The starting design was a 125-residue nanobody with no settled place on its target, a SPOR domain-containing protein from Sphingomonas. Every structure and binding effect described here was computed, and none was measured.

Target sequence: PALPTPPTSVAKTPPAPTPPAPKSVAAPPAPVASGSWRVQLGAFRDAGNARRLWGDVAARFAGRQPFYDDAGGVTRLQIGPFASSAEASRACAAIRPTTCVPVRR

Starting nanobody, numbered sequentially and not by an antibody scheme: QVQLVESGGGSVQAGGSLRLSCVASGDTGRVFSVGWFRQAPGKEREGVAALRILSGSTYYADSVKGRFTVSLDNAKNTVYLQMNSLKPEDTALYYCAAAGDYVPNVLDPREYDYWGQGTQVTVSA

In silico complex, binder last:
């Protein structure tokens, strides 16, 4: 429900204050700040391989961006953001049987 | 922890066709590429054809381009190598291999962790 226009809104300056524009149309916003979920596709001892994997799969995750999480001697390729765990889980299901785990930042 | 079993090898005359199969089992969710390699007597093992699992991209040695096709059936965990227009120089023991990490050069046998036992392909003149 991003916004249908209210049915009887007739606005001219200076009638009723302009209602705030509908915020955040239903389409995912272009800004990357929406959502705290990512999917993790692997852990690599060579961080360059995480980058190369992203280059290979970026088209399957159009509109998402990579994140490289270093911990414990490995680099994890994560992809996001996703607005919810359900959205992240659907993205993982799309690449079965490859191991893919929704994670929260 | 990935097991690979090849099949489909045999003898054919030059110009013929064979289809090799490689069935994968075990922890296959961690496999990022699968490749076919071959070793003729007296030669080093060489990459023939490979596939990156996530992108679906395929790669071929120059000597087999246009004649061989690698493909994947995810539902059966099976990788195929269709070999057409076979030549006597294609005679070799053919191996299926899988990598559990991202492999920069998918035709480099040194990058692969799991190997099948091989299936013989013999092409007579």
């Amino acid at each position: 429900p991003a916004l249908p226009t209210p049915p009887t809104s007739v606005a001219k300056t200076p009638p009723a204050p302009t209602p705030p524009a509908p915020k955040s149309v239903a389409a995912p916003p272009a800004p990357v700040a929406s959502g705290s979920w990512r999917v993790q596709l692997g852990a690599f001892r060579d961080a360059g391989n995480a980058r190369r994997l992203w280059g290979d799969v970026a088209a399957r995750f159009a509109g998402r961006q990579p994140f490289y999480d270093d911990a414990g001697g490995v680099t994890r390729l994560q992809i996001g953001p996703f607005a919810s765990s359900a959205e992240a889980s659907r993205a993982c299901a799309a690449i079965r049987p490859t191991t893919c785990v929704p994670v929260r930042r | 922890q990935v097991q690979l079993v090849e099949s489909g090898g045999g003898s054919v005359q030059a110009g013929g066709s064979l289809r090799l199969s490689c069935v994968a089992s075990g922890d296959t969710g961690r496999v990022f590429s699968v490749g076919w390699f071959r070793q003729a007597p007296g030669k080093e093992r060489e990459g023939v054809a490979a596939l990156r699992i996530l992108s679906g991209s395929t790669y071929y040695a120059d000597s087999v381009k246009g004649r061989f096709t690698v493909s994947l059936d995810n539902a059966k965990n099976t990788v195929y190598l269709q070999m057409n227009s076979l030549k006597p120089e294609d005679t070799a023991l053919y191996y299926c291999a899988a990598a559990g990490d991202y492999v920069p050069n998918v035709l480099d046998p040194r990058e692969y962790d799991y190997w099948g036992q091989g299936t013989q392909v013999t092409v007579s003149a």

Each candidate was built on the best design so far, called the reference, and compared with it. All mutations were in the binder.

G29L seemed, in the prediction, to hurt binding, though with some doubt. It replaced a flexible CDR1 glycine with a branched, hydrophobic side chain. Neither version had a reliable placement on the target, so no contact could explain the difference. The starting design remained the reference.

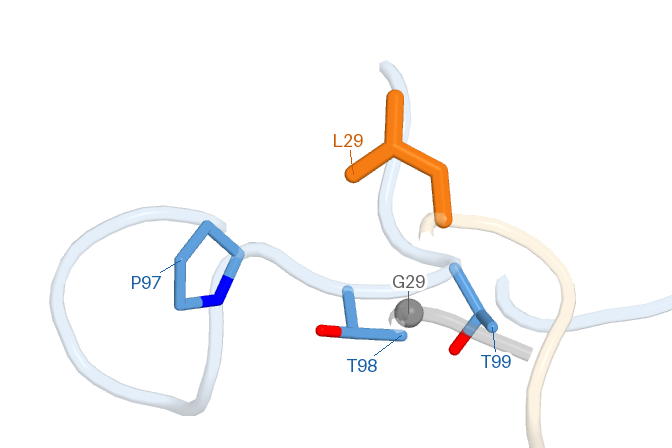
G29L near target Pro97, Thr98 and Thr99, with the old side chain in gray, the new one in orange and target residues in blue. Throughout, dashed lines are the polar contacts of just the one model drawn; the text goes by what most predictions agree on, which may be fewer bonds.

As long as D101L was included, the binder was expected to underperform the reference. The mutation exchanged a CDR3 carboxylate for a nonpolar group of similar size, giving up charge and side-chain hydrogen bonding. The binding mode stayed undefined, leaving the cause open, and Asp101 was kept.

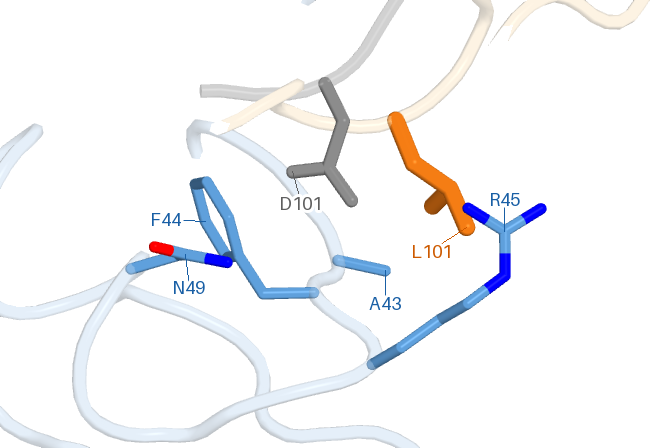
D101L with target Ala43, Phe44, Arg45 and Asn49.

Once L54K+S55G was introduced, the modelled interaction weakened. The pair put a positive charge in place of a hydrophobic CDR2 side chain and made the neighboring backbone more flexible. With no dependable complex before or after, the loss could not be traced to a contact or to either mutation. Both were dropped.

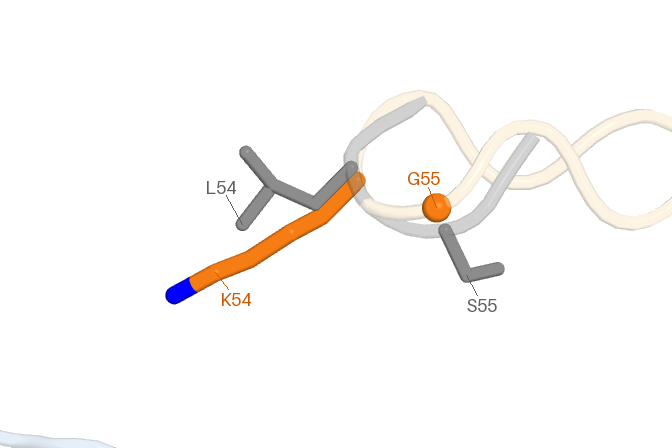
L54K+S55G, with the reference overlaid on the candidate's pose and no target residue near enough to draw.

Relative to the reference, R52K+P104A made the predicted interaction stronger. The nanobody now took up a defined position, in which its Lys52, in CDR2, formed a salt bridge with Asp56 on a target helix. Binder Ala104, in CDR3, had no consistent contact with the target, although removing a proline could have let the loop adopt a more suitable shape. This comparison alone could not divide the credit. The candidate became the reference, carrying both mutations forward.

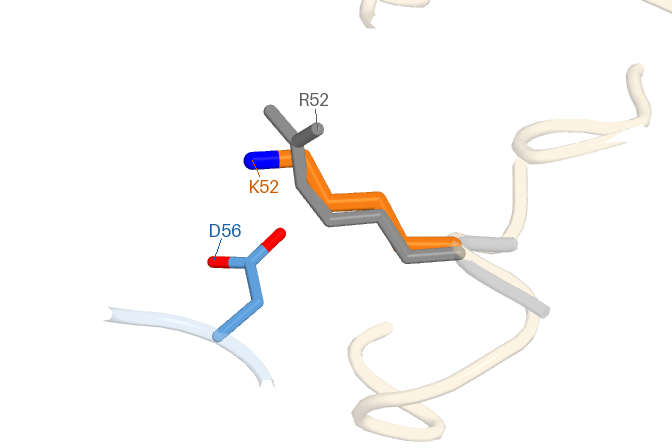
R52K with target Asp56.

Y102Q, compared with the reference, was predicted to reduce affinity sharply. Binder Tyr102, in CDR3, had lain against target Asn49, Arg52, Leu53 and Asp56, all along a helix, and had hydrogen-bonded to Asp56. With glutamine, the binder no longer settled on the target. Glutamine can form hydrogen bonds but has no broad, rigid ring, so polarity alone was apparently not enough here. Tyr102 stayed.

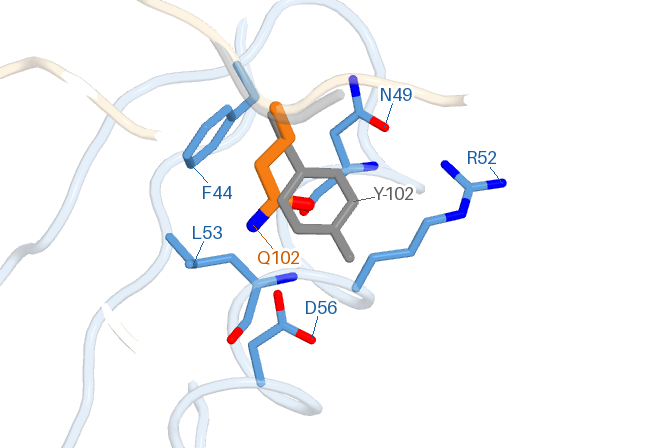
Y102Q overlaid on the reference pose, with target Phe44, Asn49, Arg52, Leu53 and Asp56.

For predicted binding to the target, S55Y was strongly detrimental. The small Ser55 of the binder's CDR2 had rested against target Asp56, and the tyrosine version had no well-defined binding mode. A bulky ring may not have fitted so close to the helix, where it could have crowded the neighboring contacts with Asp56. The reference kept its serine.

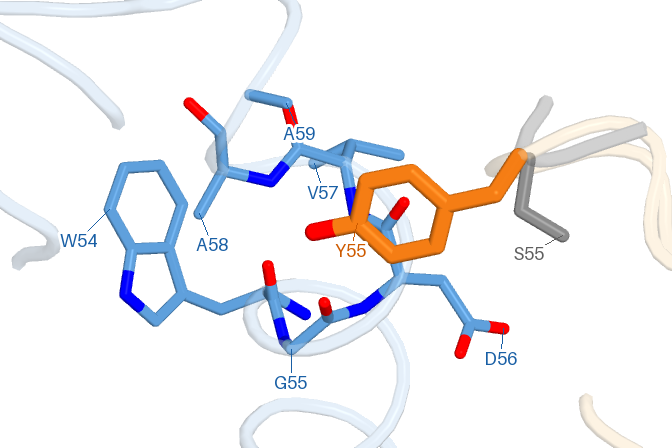
S55Y overlaid on the reference pose, with the target stretch from Trp54 to Ala59.

The Y102S change seemed to hurt computed binding badly. Serine retained a hydroxyl, but on a side chain probably too short to reach target Asp56 as tyrosine had, or to cover Asn49, Arg52 and Leu53. The complex could no longer be placed with confidence, which suggested that the hydroxyl needed the ring beneath it. The mutation was discarded.

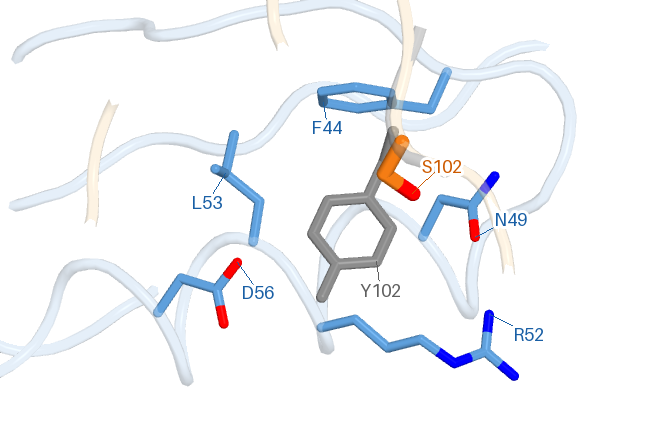
Y102S overlaid on the reference pose, with target Phe44, Asn49, Arg52, Leu53 and Asp56.

With L54F+Y102F included, the binder was expected to fall far short of the reference. Binder Leu54 had nestled against target Val57, Ile95 and Thr98, a largely hydrophobic patch, while its backbone hydrogen-bonded to Arg60. Phenylalanine at 54 may have been too large for that patch, and at 102 it lacked the hydroxyl needed to bond with target Asp56. Either could have accounted for the loss of a defined pose, and neither was kept.

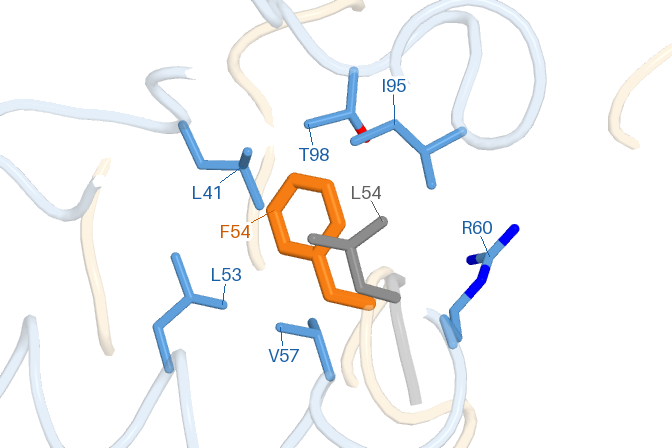
L54F overlaid on the reference pose, with target Leu41, Leu53, Val57, Arg60, Ile95 and Thr98.

Once R30S+K52R was introduced, the computed interaction weakened. In the reference, binder Arg30 in CDR1 had only grazed target Thr99, and binder Lys52 had paired with target Asp56. The candidate had no reliable placement in which to follow either site. Arginine preserved the positive charge at 52, whereas serine removed both charge and reach at 30, but this result could not separate their effects. The reference was unchanged.

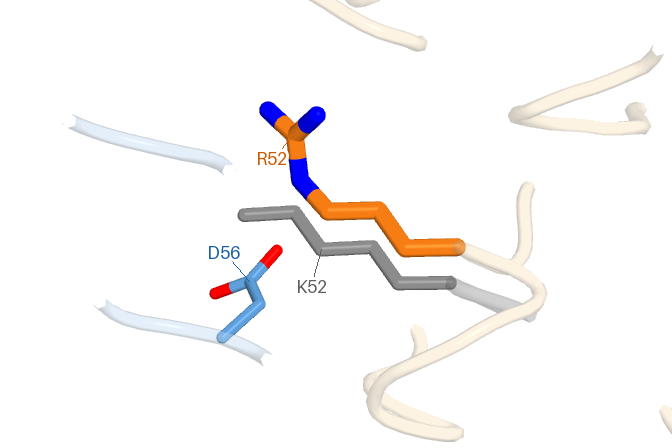
K52R with target Asp56.

Relative to the reference, F32I+Y102F made the modelled interaction much weaker, and the binder's position became uncertain. Binder Phe32, in CDR1, had leaned on target Phe44 and Leu53, which offered a natural partner for an aromatic ring. Isoleucine was still hydrophobic but smaller and not flat. Phe102 again gave up the hydrogen bond to target Asp56. Both candidates carrying Y102F had fared poorly, which cast suspicion on it, but each had a second mutation that could have been responsible. The pair was dropped.

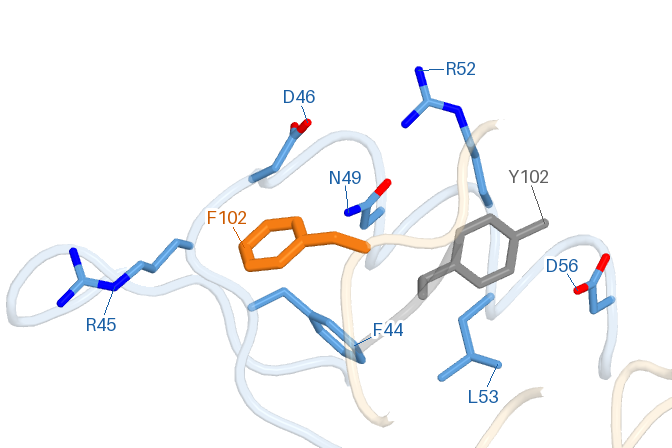
Y102F overlaid on the reference pose, with target Phe44, Arg45, Asp46, Asn49, Arg52, Leu53 and Asp56.

Y102H, compared with the reference, was predicted to lower affinity greatly. Histidine offered both a ring and hydrogen bonding, yet the candidate found no dependable seat on the target. Its ring is smaller and its polar atoms lie closer to the backbone, so it probably could not both cover the helix around target Leu53 and reach Asp56. Taken together, the substitutions at 102 pointed to a need for tyrosine's particular size and geometry, and tyrosine was retained.

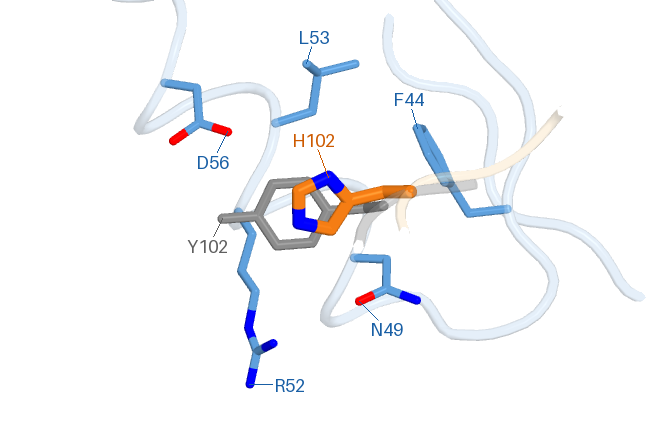
Y102H with target Phe44, Asn49, Arg52, Leu53 and Asp56.

For modelled binding, K52L was highly detrimental. Leucine could not make the salt bridge from binder Lys52 to target Asp56, and no clear binding mode remained. A shorter, wholly nonpolar side chain was presumably a poor match for this charged part of the helix. The mutation was not carried forward.

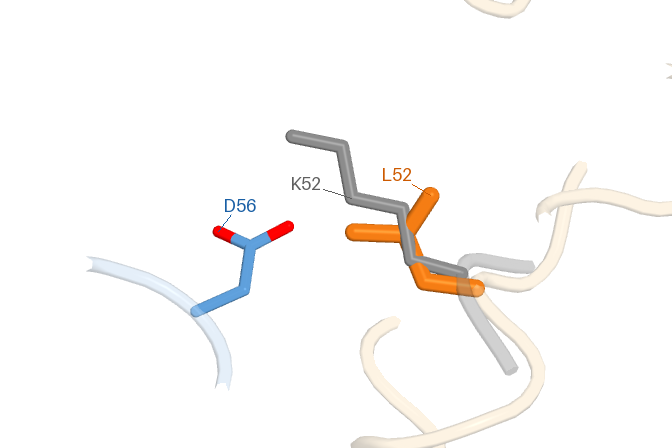
K52L overlaid on the reference pose, with target Asp56.

The K52R change, made alone, seemed to help predicted binding greatly. The local contacts did not explain this: the salt bridge to target Asp56 gave way to a close approach between binder Arg52 and the target's own Arg52, which carried the same charge. The gains appeared elsewhere, as binder Arg30 settled against target Thr99, Phe32 against Thr98, and Asp101 against Phe44. Arginine may have supported a better overall fit of the loops, and the lysine salt bridge was evidently dispensable. This candidate became the reference.

It also clarified two earlier results. It differed from the starting design only by P104A, so that mutation alone was enough to produce the predicted gain over the start. It differed from the R30S+K52R candidate only at position 30, which implicated the loss of binder Arg30 in that setback.

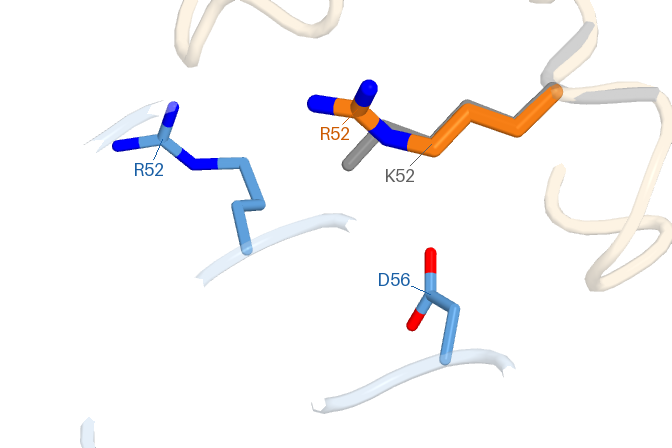
K52R with target Arg52 and Asp56, the reference overlaid on the candidate's pose.

As long as G100I was included, the binder was expected to outbind the reference. Position 100, in CDR3, only brushed target Phe44, whether it held glycine or isoleucine. The binder shifted on the target and its Arg30 lost its packing against Thr99, so the contacts offered no direct explanation for the gain. A β-branched residue restricts the backbone far more than glycine does, and may have steadied the loop leading into Asp101 and Tyr102. The candidate became the reference, with Ile100 alongside Ala104.

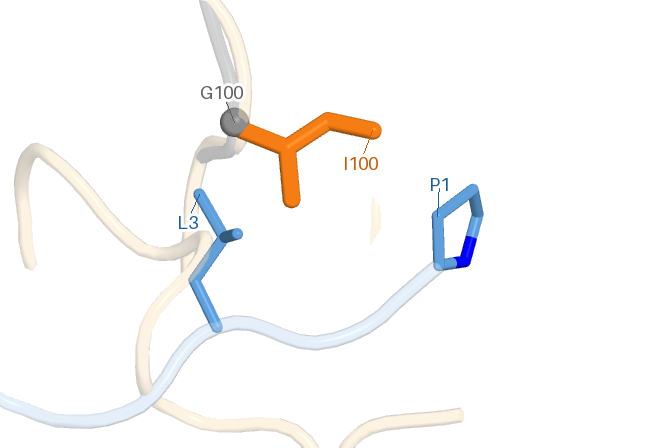
G100I with target Pro1 and Leu3, the reference overlaid on the candidate's pose.

Once L54I+A104P was introduced, the predicted interaction weakened drastically and the pose became undefined. Binder Leu54 had fitted against target Val57, Ile95 and Thr98, with a backbone hydrogen bond to Arg60, and isoleucine's different branching may have disturbed that fit. Binder Ala104 had made only glancing contact with target Asn49 and Arg52. Restoring proline was a plausible culprit, since no design containing Pro104 had docked convincingly, but a contribution from L54I could not be excluded. Neither was kept.

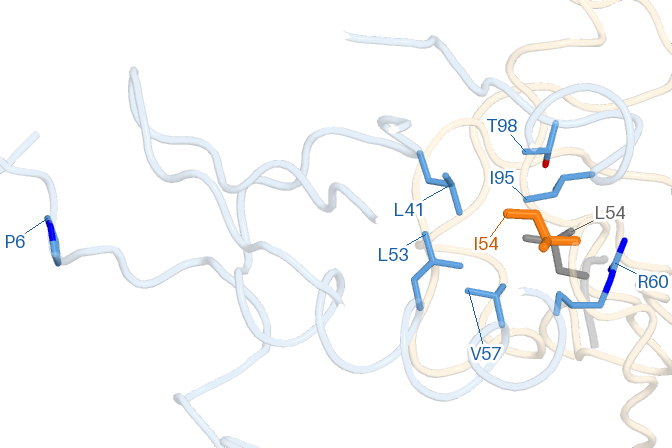
L54I with target Pro6, Leu41, Leu53, Val57, Arg60, Ile95 and Thr98.

Relative to the reference, T28I+I100G made the computed interaction weaker. In CDR1, Ile28 gained a hydrophobic contact with target Pro97, where threonine had made no lasting contact. Gly100 still just reached target Phe44. However, the pose moved: binder Phe32 came away from Thr98, and binder Asp101 lost both its packing against Phe44 and its hydrogen bond to the Arg45 backbone. The new contact apparently did not make up for these losses. The result agreed with the earlier advantage of Ile100, although T28I may also have played a part. The reference stood.

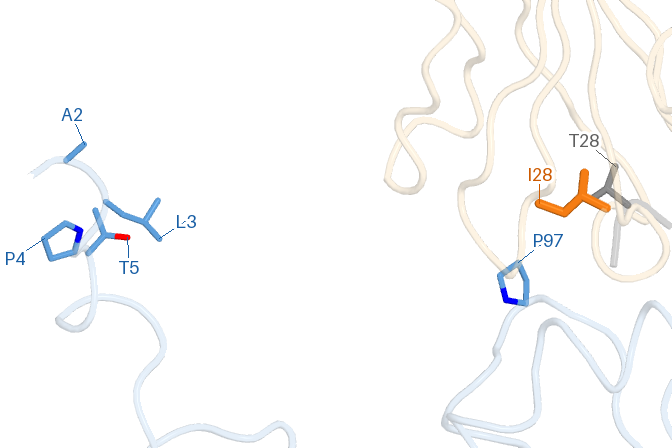
T28I with target Ala2, Leu3, Pro4, Thr5 and Pro97.

E111D, compared with the reference, was predicted to leave affinity about the same. Binder Glu111, in CDR3, had formed a salt bridge with Arg45 on a target strand, and the shorter aspartate kept that bridge as the pose adjusted. Charge therefore seemed to matter more than exact length here. With no clear gain, Glu111 was retained.

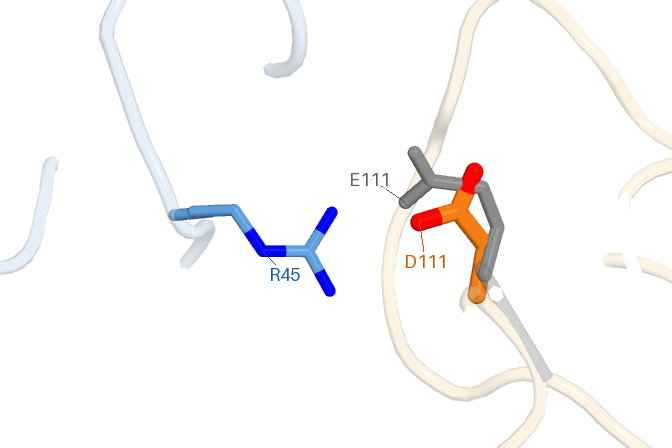
E111D with target Arg45.

The best design overall was the starting nanobody with G100I+P104A. It had a confidently modelled interface and was predicted to bind far better than the start.

Final sequence: QVQLVESGGGSVQAGGSLRLSCVASGDTGRVFSVGWFRQAPGKEREGVAALRILSGSTYYADSVKGRFTVSLDNAKNTVYLQMNSLKPEDTALYYCAAAIDYVANVLDPREYDYWGQGTQVTVSA

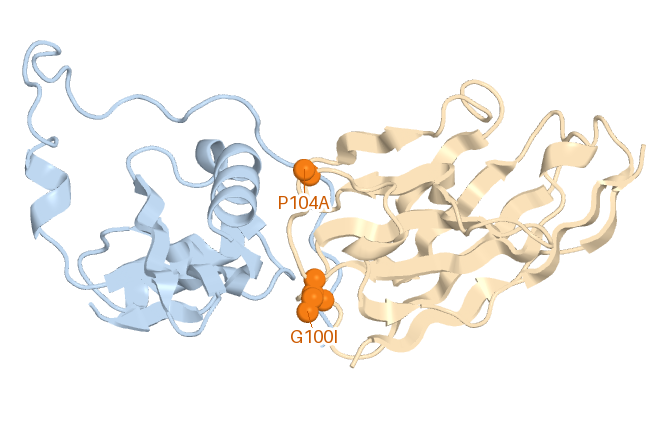
The whole final complex, with the target in pale blue, the binder in pale orange and the side chains that differ from the start as orange spheres.

The predictions favored a binder whose CDR3 spanned the target's strand and neighboring helix. At binder position 102 they called for tyrosine, which contacted target Phe44, Asn49, Arg52, Leu53 and Asp56, hydrogen-bonding to Asp56 and, through its backbone, to Arg52. At 101 they favored aspartate, which lay against target Phe44, formed a salt bridge with Arg45, and hydrogen-bonded to the Arg45 backbone and to Asn49. Either acidic residue at 111 could also pair with Arg45. Isoleucine at 100 and alanine at 104 were preferred despite touching the target only lightly, probably because they shaped this loop.

In the other loops, the models placed the aromatic binder Phe32 against target Phe44, Leu53 and Thr98, and the aliphatic Leu54 against Val57, Ile95 and Thr98, with its backbone bonded to Arg60. Both appeared worth keeping, though they were only ever replaced in double mutants. The predictions also favored Gly29, whose backbone bonded to that of target Thr99, along with arginine at 30, a small residue at 55, and arginine over lysine at 52 despite the like charge nearby. They argued against proline at 104, leucine at 52 or 101, a bulky ring at 55, and smaller substitutes for Tyr102.